The target is Protein TAPETUM DETERMINANT 1-like, from commelinids.

Target sequence: MAATLNIFLAILLLSITNGAYGESGGVSYIHVSQARTGRSVEGQPEYEVTVSNKYFCAQSNVLVNCFGLNSVKPVDPRVIKPVDAKRCSINEGKPIPALSQVKFTYAWKTPQDFPVVSALEFC

Starting binder: DKEIKKIVVKAFQKLHKMFKKKFKKKGISPETTKQYLDKMHKIFQEFIEEVKKILEENKDDKKKAKKIIKKLLKKMMKFLKKIMRKILKKN

Here is the predicted structure of the unmutated complex.
Amino acid sequence: MAATLNIFLAILLLSITNGAYGESGGVSYIHVSQARTGRSVEGQPEYEVTVSNKYFCAQSNVLVNCFGLNSVKPVDPRVIKPVDAKRCSINEGKPIPALSQVKFTYAWKTPQDFPVVSALEFC
Amino acid sequence: DKEIKKIVVKAFQKLHKMFKKKFKKKGISPETTKQYLDKMHKIFQEFIEEVKKILEENKDDKKKAKKIIKKLLKKMMKFLKKIMRKILKKN
Repeated sequence: MAATLNIFLAILLLSITNGAYGESGGVSYIHVSQARTGRSVEGQPEYEVTVSNKYFCAQSNVLVNCFGLNSVKPVDPRVIKPVDAKRCSINEGKPIPALSQVKFTYAWKTPQDFPVVSALEFC
Repeated sequence: DKEIKKIVVKAFQKLHKMFKKKFKKKGISPETTKQYLDKMHKIFQEFIEEVKKILEENKDDKKKAKKIIKKLLKKMMKFLKKIMRKILKKN
């Protein structure tokens, strides 16, 4: 345990002290996952989507692609809501705190993808 | 375990602010500063995974797990501050 952490820290120390080599750019650590709930609505499978902030800084103004968000059941607009033909806001743009998540459910014949488009980091 | 995660988050947030402020004062470019902050994010993610392992391995004794995690966090914060000082001396 402690020996493994010390080796990892040594590798990171060497990487950091030898300069800033590596892939550049801001990184949004918003992770989207989903799973079937096991319930059906109007004969369509229900899915629960979890949007997680995996970072220690809050993430606000989170946008995902949703292409209008198809569902035979109502979806909570406080959690996800279309803002145009392609994109949905998450959490009404409000911050998702560090290591926190928001969840919504929808029901549709096939699962939909919700790739993260943008987020604004607050430390 | 919520309390432990809050302690870890606060420590990394504080360190992040310190890096950003001191690097800006030293004239380090925003791009270079971001590269170092992104490395800190990776360190944070791996530390959180280690916290999860410690909590699982000691699920019968939360007080022991918390003590181990706090010790490791203090060591990590000291190491990262040393690295920051070395980076600042280079410039």

Every structure and outcome described here is a computational prediction, not a measurement.

We begin by changing binder His16 to Tyr, Asp38 to Gln and His41 to Ala, which is predicted to improve binding. Tyr16 keeps the histidine's packing on target Phe56 and Cys123, and its longer reach adds target Cys57 and a hydrogen bond to Glu121. Gln38 trades target Val27 for Ser24, while Ala41 still meets target Tyr29 and Tyr55. The tyrosine may explain the gain, though it is not isolated. This becomes the working design.

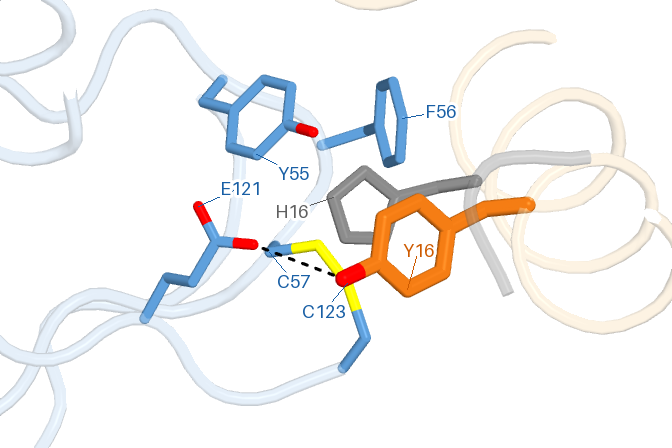
Binder His16 to Tyr near target Phe56, Cys57, Glu121 and Cys123, with the old side chain gray, the new orange and target residues blue. Throughout, dashed lines are the polar contacts of just the one model drawn; a bond that most other predictions lack is treated as absent in the text.

Changing binder Gln45 to Leu, Phe47 to Tyr, Glu50 to Gln and Phe79 to Tyr is predicted to be very harmful. The original residues at most graze the target, and the mutant cannot be placed reliably, so the contacts offer no explanation.

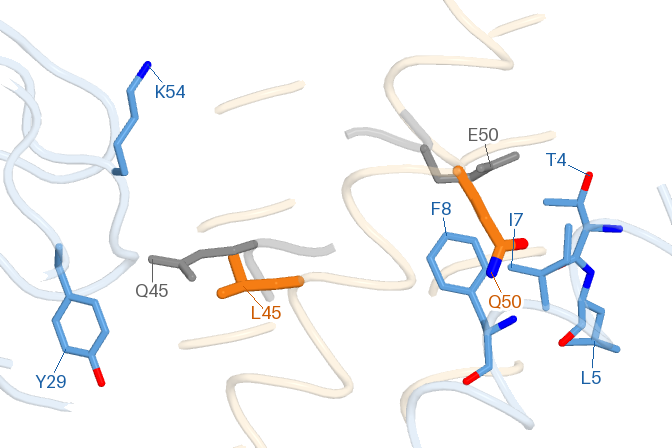
Binder Gln45 to Leu and Glu50 to Gln, overlaid on the earlier pose, with target Ile7, Phe8, Tyr29 and Lys54.

Next come binder Gln13 to Phe, Ala41 to Val, Glu46 to Val and Phe79 to Ile, predicted to impair binding severely. No trustworthy pose emerges. Gln13 packed on target Phe56 and hydrogen-bonded to its backbone. A phenylalanine side chain cannot make that bond, which is one possible cause.

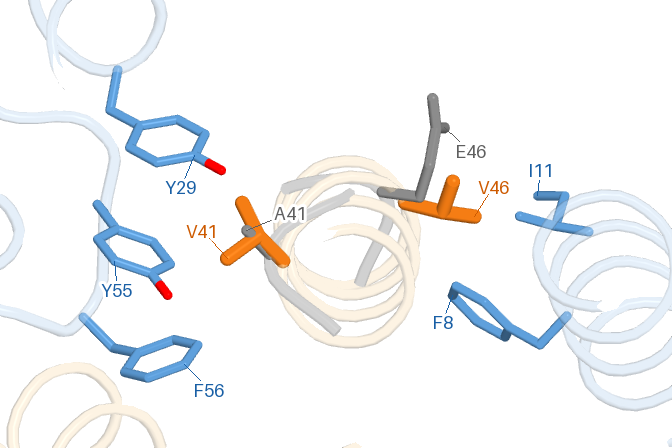
Binder Glu46 to Val and Ala41 to Val, overlaid on the earlier pose, with target Phe8, Tyr29 and Tyr55.

Binder Tyr16 to Ile, Lys39 to Val, Phe44 to Met and Phe47 to Trp are together predicted to be very harmful. The pose is again uncertain. The mutant gives up two rings that packed on target Phe56, along with the hydroxyl that reached target Glu121, and those losses may matter. We keep the working design.

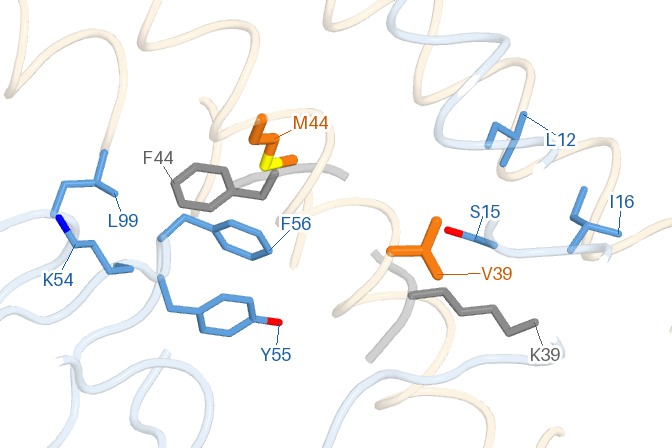
Binder Lys39 to Val and Phe44 to Met, with target Ile16, Tyr55, Phe56 and Leu99.

On its own, binder Phe44 to Trp is predicted to impair binding. Phenylalanine packed on target Tyr55, Phe56 and Leu99, whereas tryptophan keeps only Phe56. Binder Lys5 and Phe12 gain contacts, but binder Gln13, Tyr16 and Met40 stop packing on that target ring. In these surroundings, the larger side chain seems to displace its neighbours, and we leave it behind.

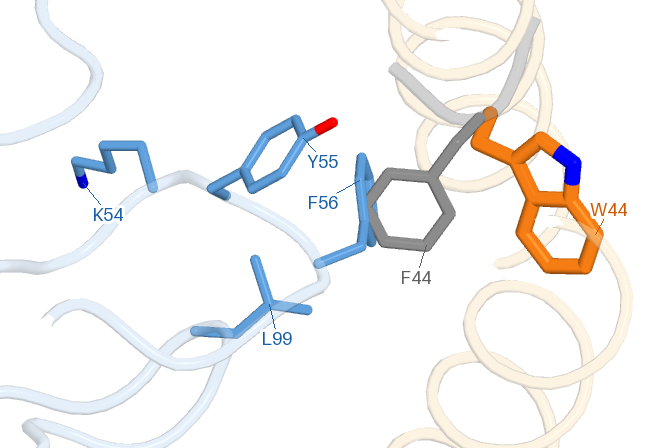
Binder Phe44 to Trp, with target Lys54, Tyr55, Phe56 and Leu99.

The single substitution of binder Leu37 to Lys is predicted to be helpful. Leucine only brushed target Tyr55. In a shifted pose, lysine forms a salt bridge with target Glu121, so a long, positive side chain appears to suit this acidic spot. Lys37 joins the working design.

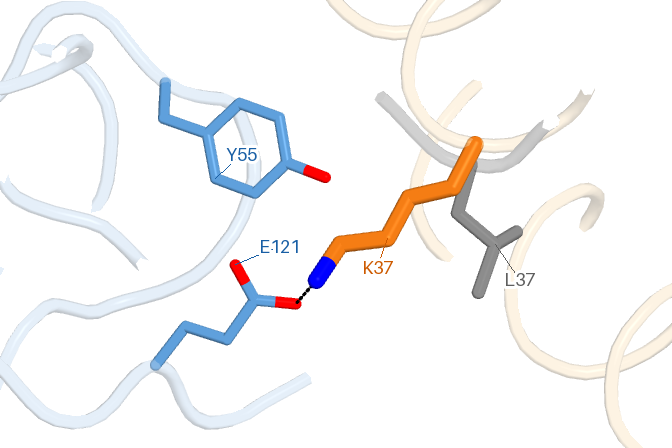
Binder Leu37 to Lys, with the old binder overlaid on the new pose, beside target Tyr55 and Glu121.

With binder Lys39 to Leu, Ala41 to Arg, Asp60 to Asn and Lys89 to Arg, binding is predicted to be impaired. Arg41 retains alanine's packing and adds a hydrogen bond to target Tyr29, but the binder moves and its Tyr16 loses target Cys57. Leu39 scarcely reaches the target, and the other two stay clear. An extra hydrogen bond does not guarantee progress.

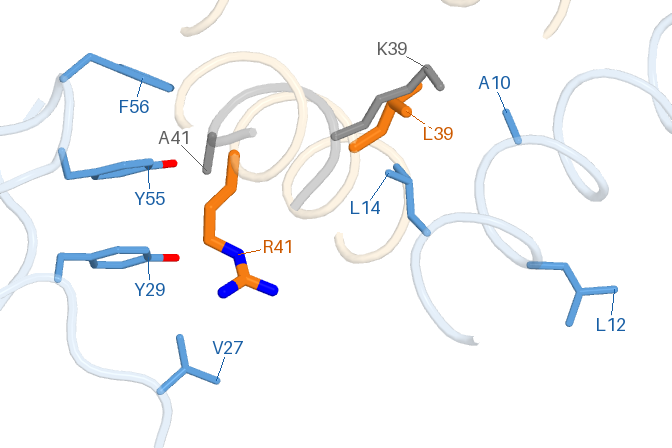
Binder Ala41 to Arg and Lys39 to Leu, with target Ala10, Leu14, Tyr29 and Tyr55.

Changing binder Gln35 to Leu, Phe44 to Ile and Ile48 to Leu is predicted to do great harm. Position 35 stays off the interface, and position 48 still meets target Leu99. Ile44, however, loses target Tyr55, and binder Gln13 stops packing on target Phe56. A short, branched side chain may cover this aromatic patch poorly.

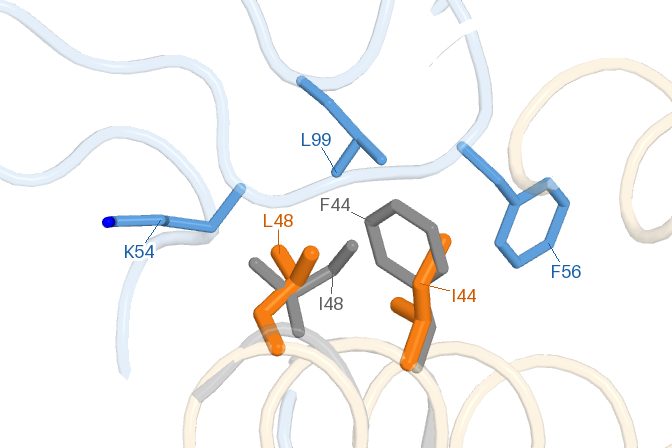
Binder Phe44 to Ile and Ile48 to Leu, with the old binder overlaid on the new pose, near target Phe56 and Leu99.

Now take binder Phe12 to Met, Lys17 to Glu, Lys37 to Glu and Gln38 to Val, predicted to impair binding sharply. Met12 still meets target Phe56, Val38 packs on target Ala20, and Glu17 loses a faint touch on target Cys123. Position 37 now sets a negative charge beside target Glu121, and binder Tyr16 loses its hydrogen bond there. Repulsion in place of a salt bridge probably contributes.

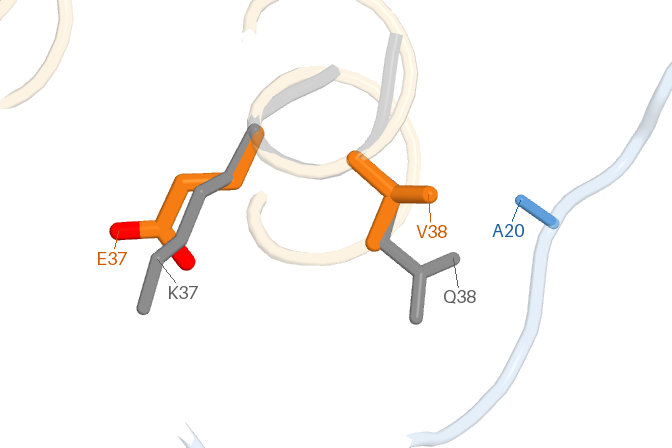
Binder Gln38 to Val and Lys37 to Glu, with the old binder overlaid on the new pose, and target Ala20.

Great harm is also predicted for binder Phe12 to Trp, Gln35 to Leu, Lys37 to His and Lys86 to Met. Without a dependable pose we can only speculate. Histidine, shorter and mostly neutral, is a poor substitute in the salt bridge to target Glu121, and tryptophan may crowd target Phe56.

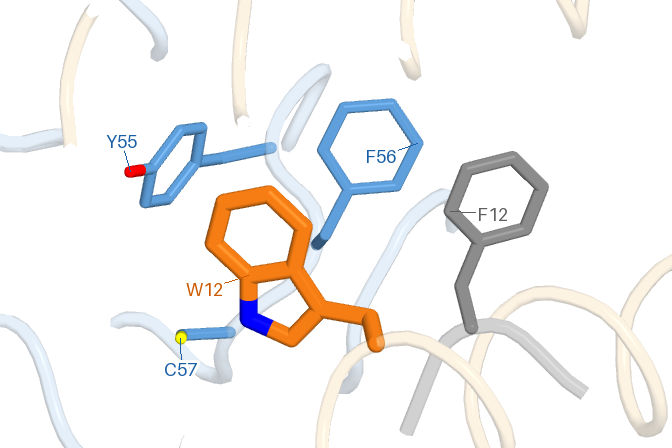
Binder Phe12 to Trp, with target Tyr55, Phe56 and Cys57.

Binder Phe12 to Ile, Tyr16 to His, Gln35 to Thr and Lys42 to Arg are predicted to impair binding badly. Ile12 and His16 keep their packing partners, but the hydrogen bond from position 16 to target Glu121 disappears, as does binder Gln13's packing on target Phe56. Thr35 and Arg42 offer little contact. New packing on target Thr4, Ile7 and Ile11 apparently cannot compensate.

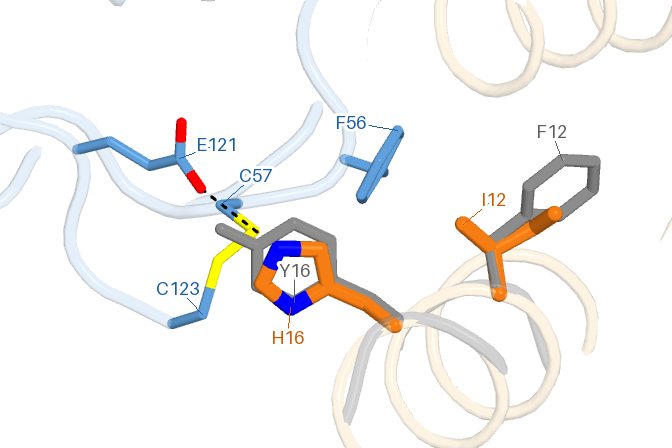
Binder Tyr16 to His and Phe12 to Ile, with the old binder overlaid on the new pose, near target Phe56 and Glu121.

The combination of binder Phe12 to Trp, Lys34 to Asn, Lys39 to Ala and Ala41 to Leu is predicted to be very harmful. Trp12 adds target Tyr55 and Cys57, Leu41 adds target Phe56, Ala39 finds target Leu12, and Asn34 makes only glancing contact. Yet binder Gln13 and Tyr16 both lose target Phe56, including the backbone hydrogen bond. The added bulk may push them away. The working design stands.

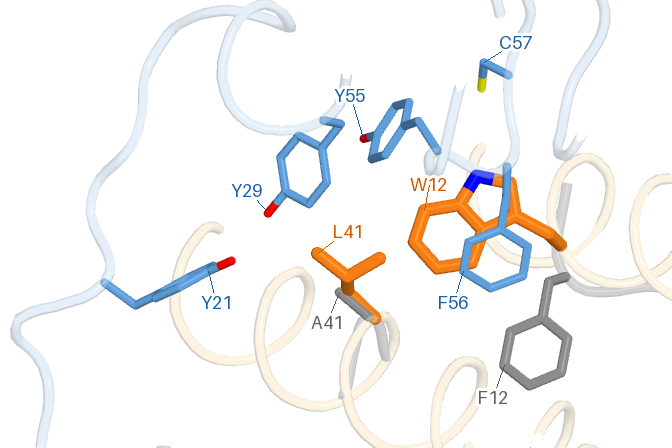
Binder Ala41 to Leu and Phe12 to Trp, with the old binder overlaid on the new pose, near target Tyr29, Tyr55 and Phe56.

Changing binder Lys39 to Leu, Phe44 to Trp, Gln45 to Phe and Lys90 to Ala is predicted to improve binding. Here Trp44 keeps target Tyr55, Phe56 and Leu99, and its ring NH can supply a new hydrogen bond to the target's Lys54 backbone. Where Gln45 packed only on target Tyr29, Phe45 also covers Lys54 and Tyr55. Leu39 just brushes the target, and Ala90 stays clear. The shift costs binder Tyr16 its contacts with target Cys57 and Glu121, and binder Ala41 loses target Tyr29.

Tryptophan alone was predicted to be harmful earlier, so its fit seems to depend on context, perhaps on binder Phe45 or Lys37. No single substitution can take the credit, and all four enter the working design.

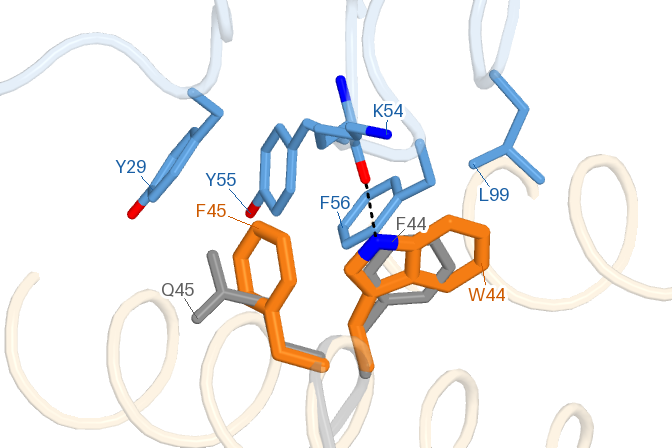
Binder Phe44 to Trp and Gln45 to Phe, with the old binder overlaid on the new pose, near target Tyr29, Lys54 and Tyr55.

Binder Met76 to Lys is predicted to be harmless. The pose shifts and methionine's packing on target Phe8 is lost, which suggests that contact is dispensable. With nothing gained, Met76 stays.

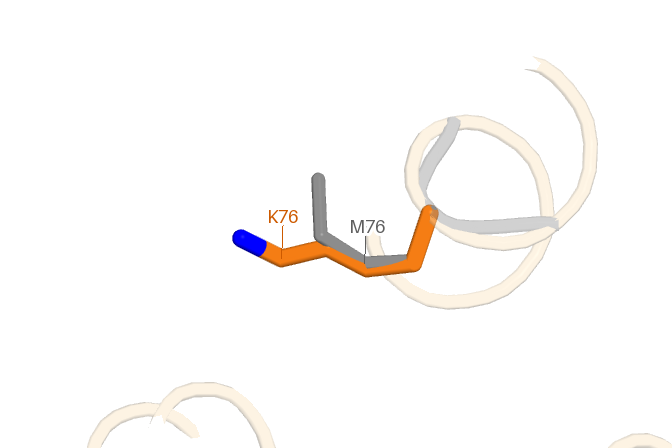
Binder Met76 to Lys, with the old binder overlaid on the new pose.

For binder Lys5 to Gln, Phe12 to Gln, Gln38 to Thr and Ala41 to Gln, binding is predicted to be severely impaired. Gln5 preserves the contacts with target Leu99, Thr38 hardly engages, and Gln41 gains hydrogen bonds to target Tyr29 and Tyr55. But Gln12 puts a polar amide against target Phe56, and binder Met40 loses that ring. Poorer hydrophobic cover is a plausible cause.

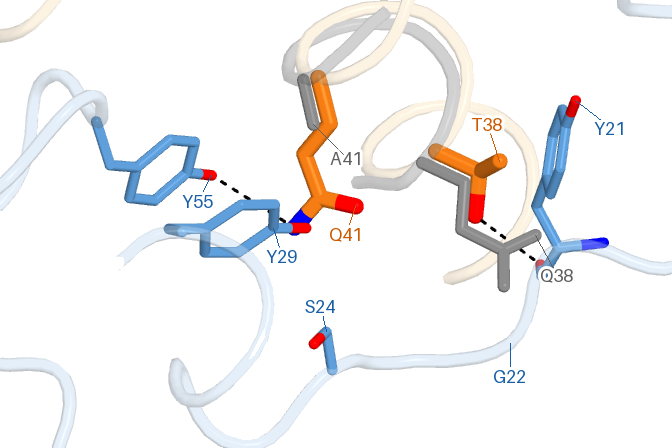
Binder Ala41 to Gln and Gln38 to Thr, with target Tyr21, Gly22, Tyr29 and Tyr55.

Binder Ile54 to Val, Met84 to Lys and Lys86 to Ala are predicted to leave binding essentially unchanged. The pose moves, but none of these positions holds a lasting target contact before or after. We do not adopt them.

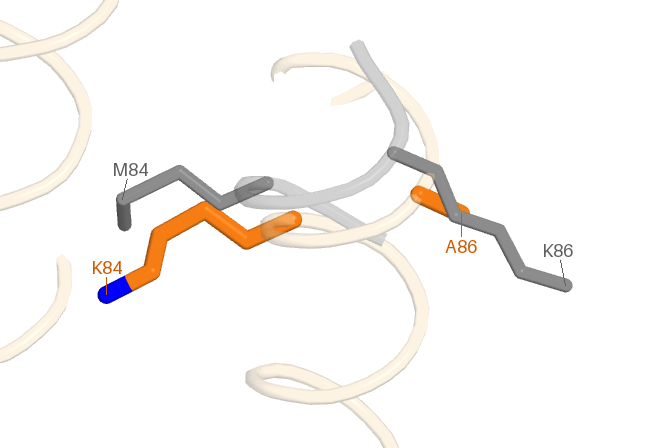
Binder Lys86 to Ala and Met84 to Lys, with no target residue near enough to draw.

The best design overall is therefore the one carrying Tyr16, Lys37, Gln38, Leu39, Ala41, Trp44, Phe45 and Ala90. It is predicted to bind far better than the start, with a confidently modelled interface.

Final binder: DKEIKKIVVKAFQKLYKMFKKKFKKKGISPETTKQYKQLMAKIWFEFIEEVKKILEENKDDKKKAKKIIKKLLKKMMKFLKKIMRKILKAN

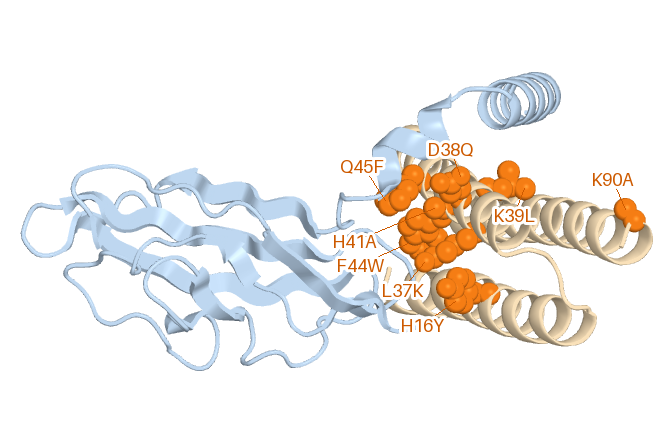
The whole final complex, with the target pale blue, the binder pale orange and side chains changed from the start as orange spheres.

So what does this target want? The predictions favor hydrophobic cover for its Tyr55 and Phe56 loop. Binder Phe12, Gln13, Tyr16, Met40 and Trp44 surround target Phe56, while binder Phe45 extends the cover to target Tyr29, Lys54 and Tyr55. Binder Lys5 and Val9 hold target Leu99. The favored polar anchors are a positive side chain at binder position 37, facing target Glu121, and hydrogen bonds to the target backbone from binder Lys5, Gln13 and Trp44.

The predictions also favor keeping phenylalanine at binder position 12 and a small residue at 41, although the alternatives were only tried alongside other substitutions. Position 44 seems to want an aromatic ring, with tryptophan favored only in suitable surroundings. They argue against a negative charge near target Glu121, and against bulk that gains local contacts while pushing its neighbours off target Phe56.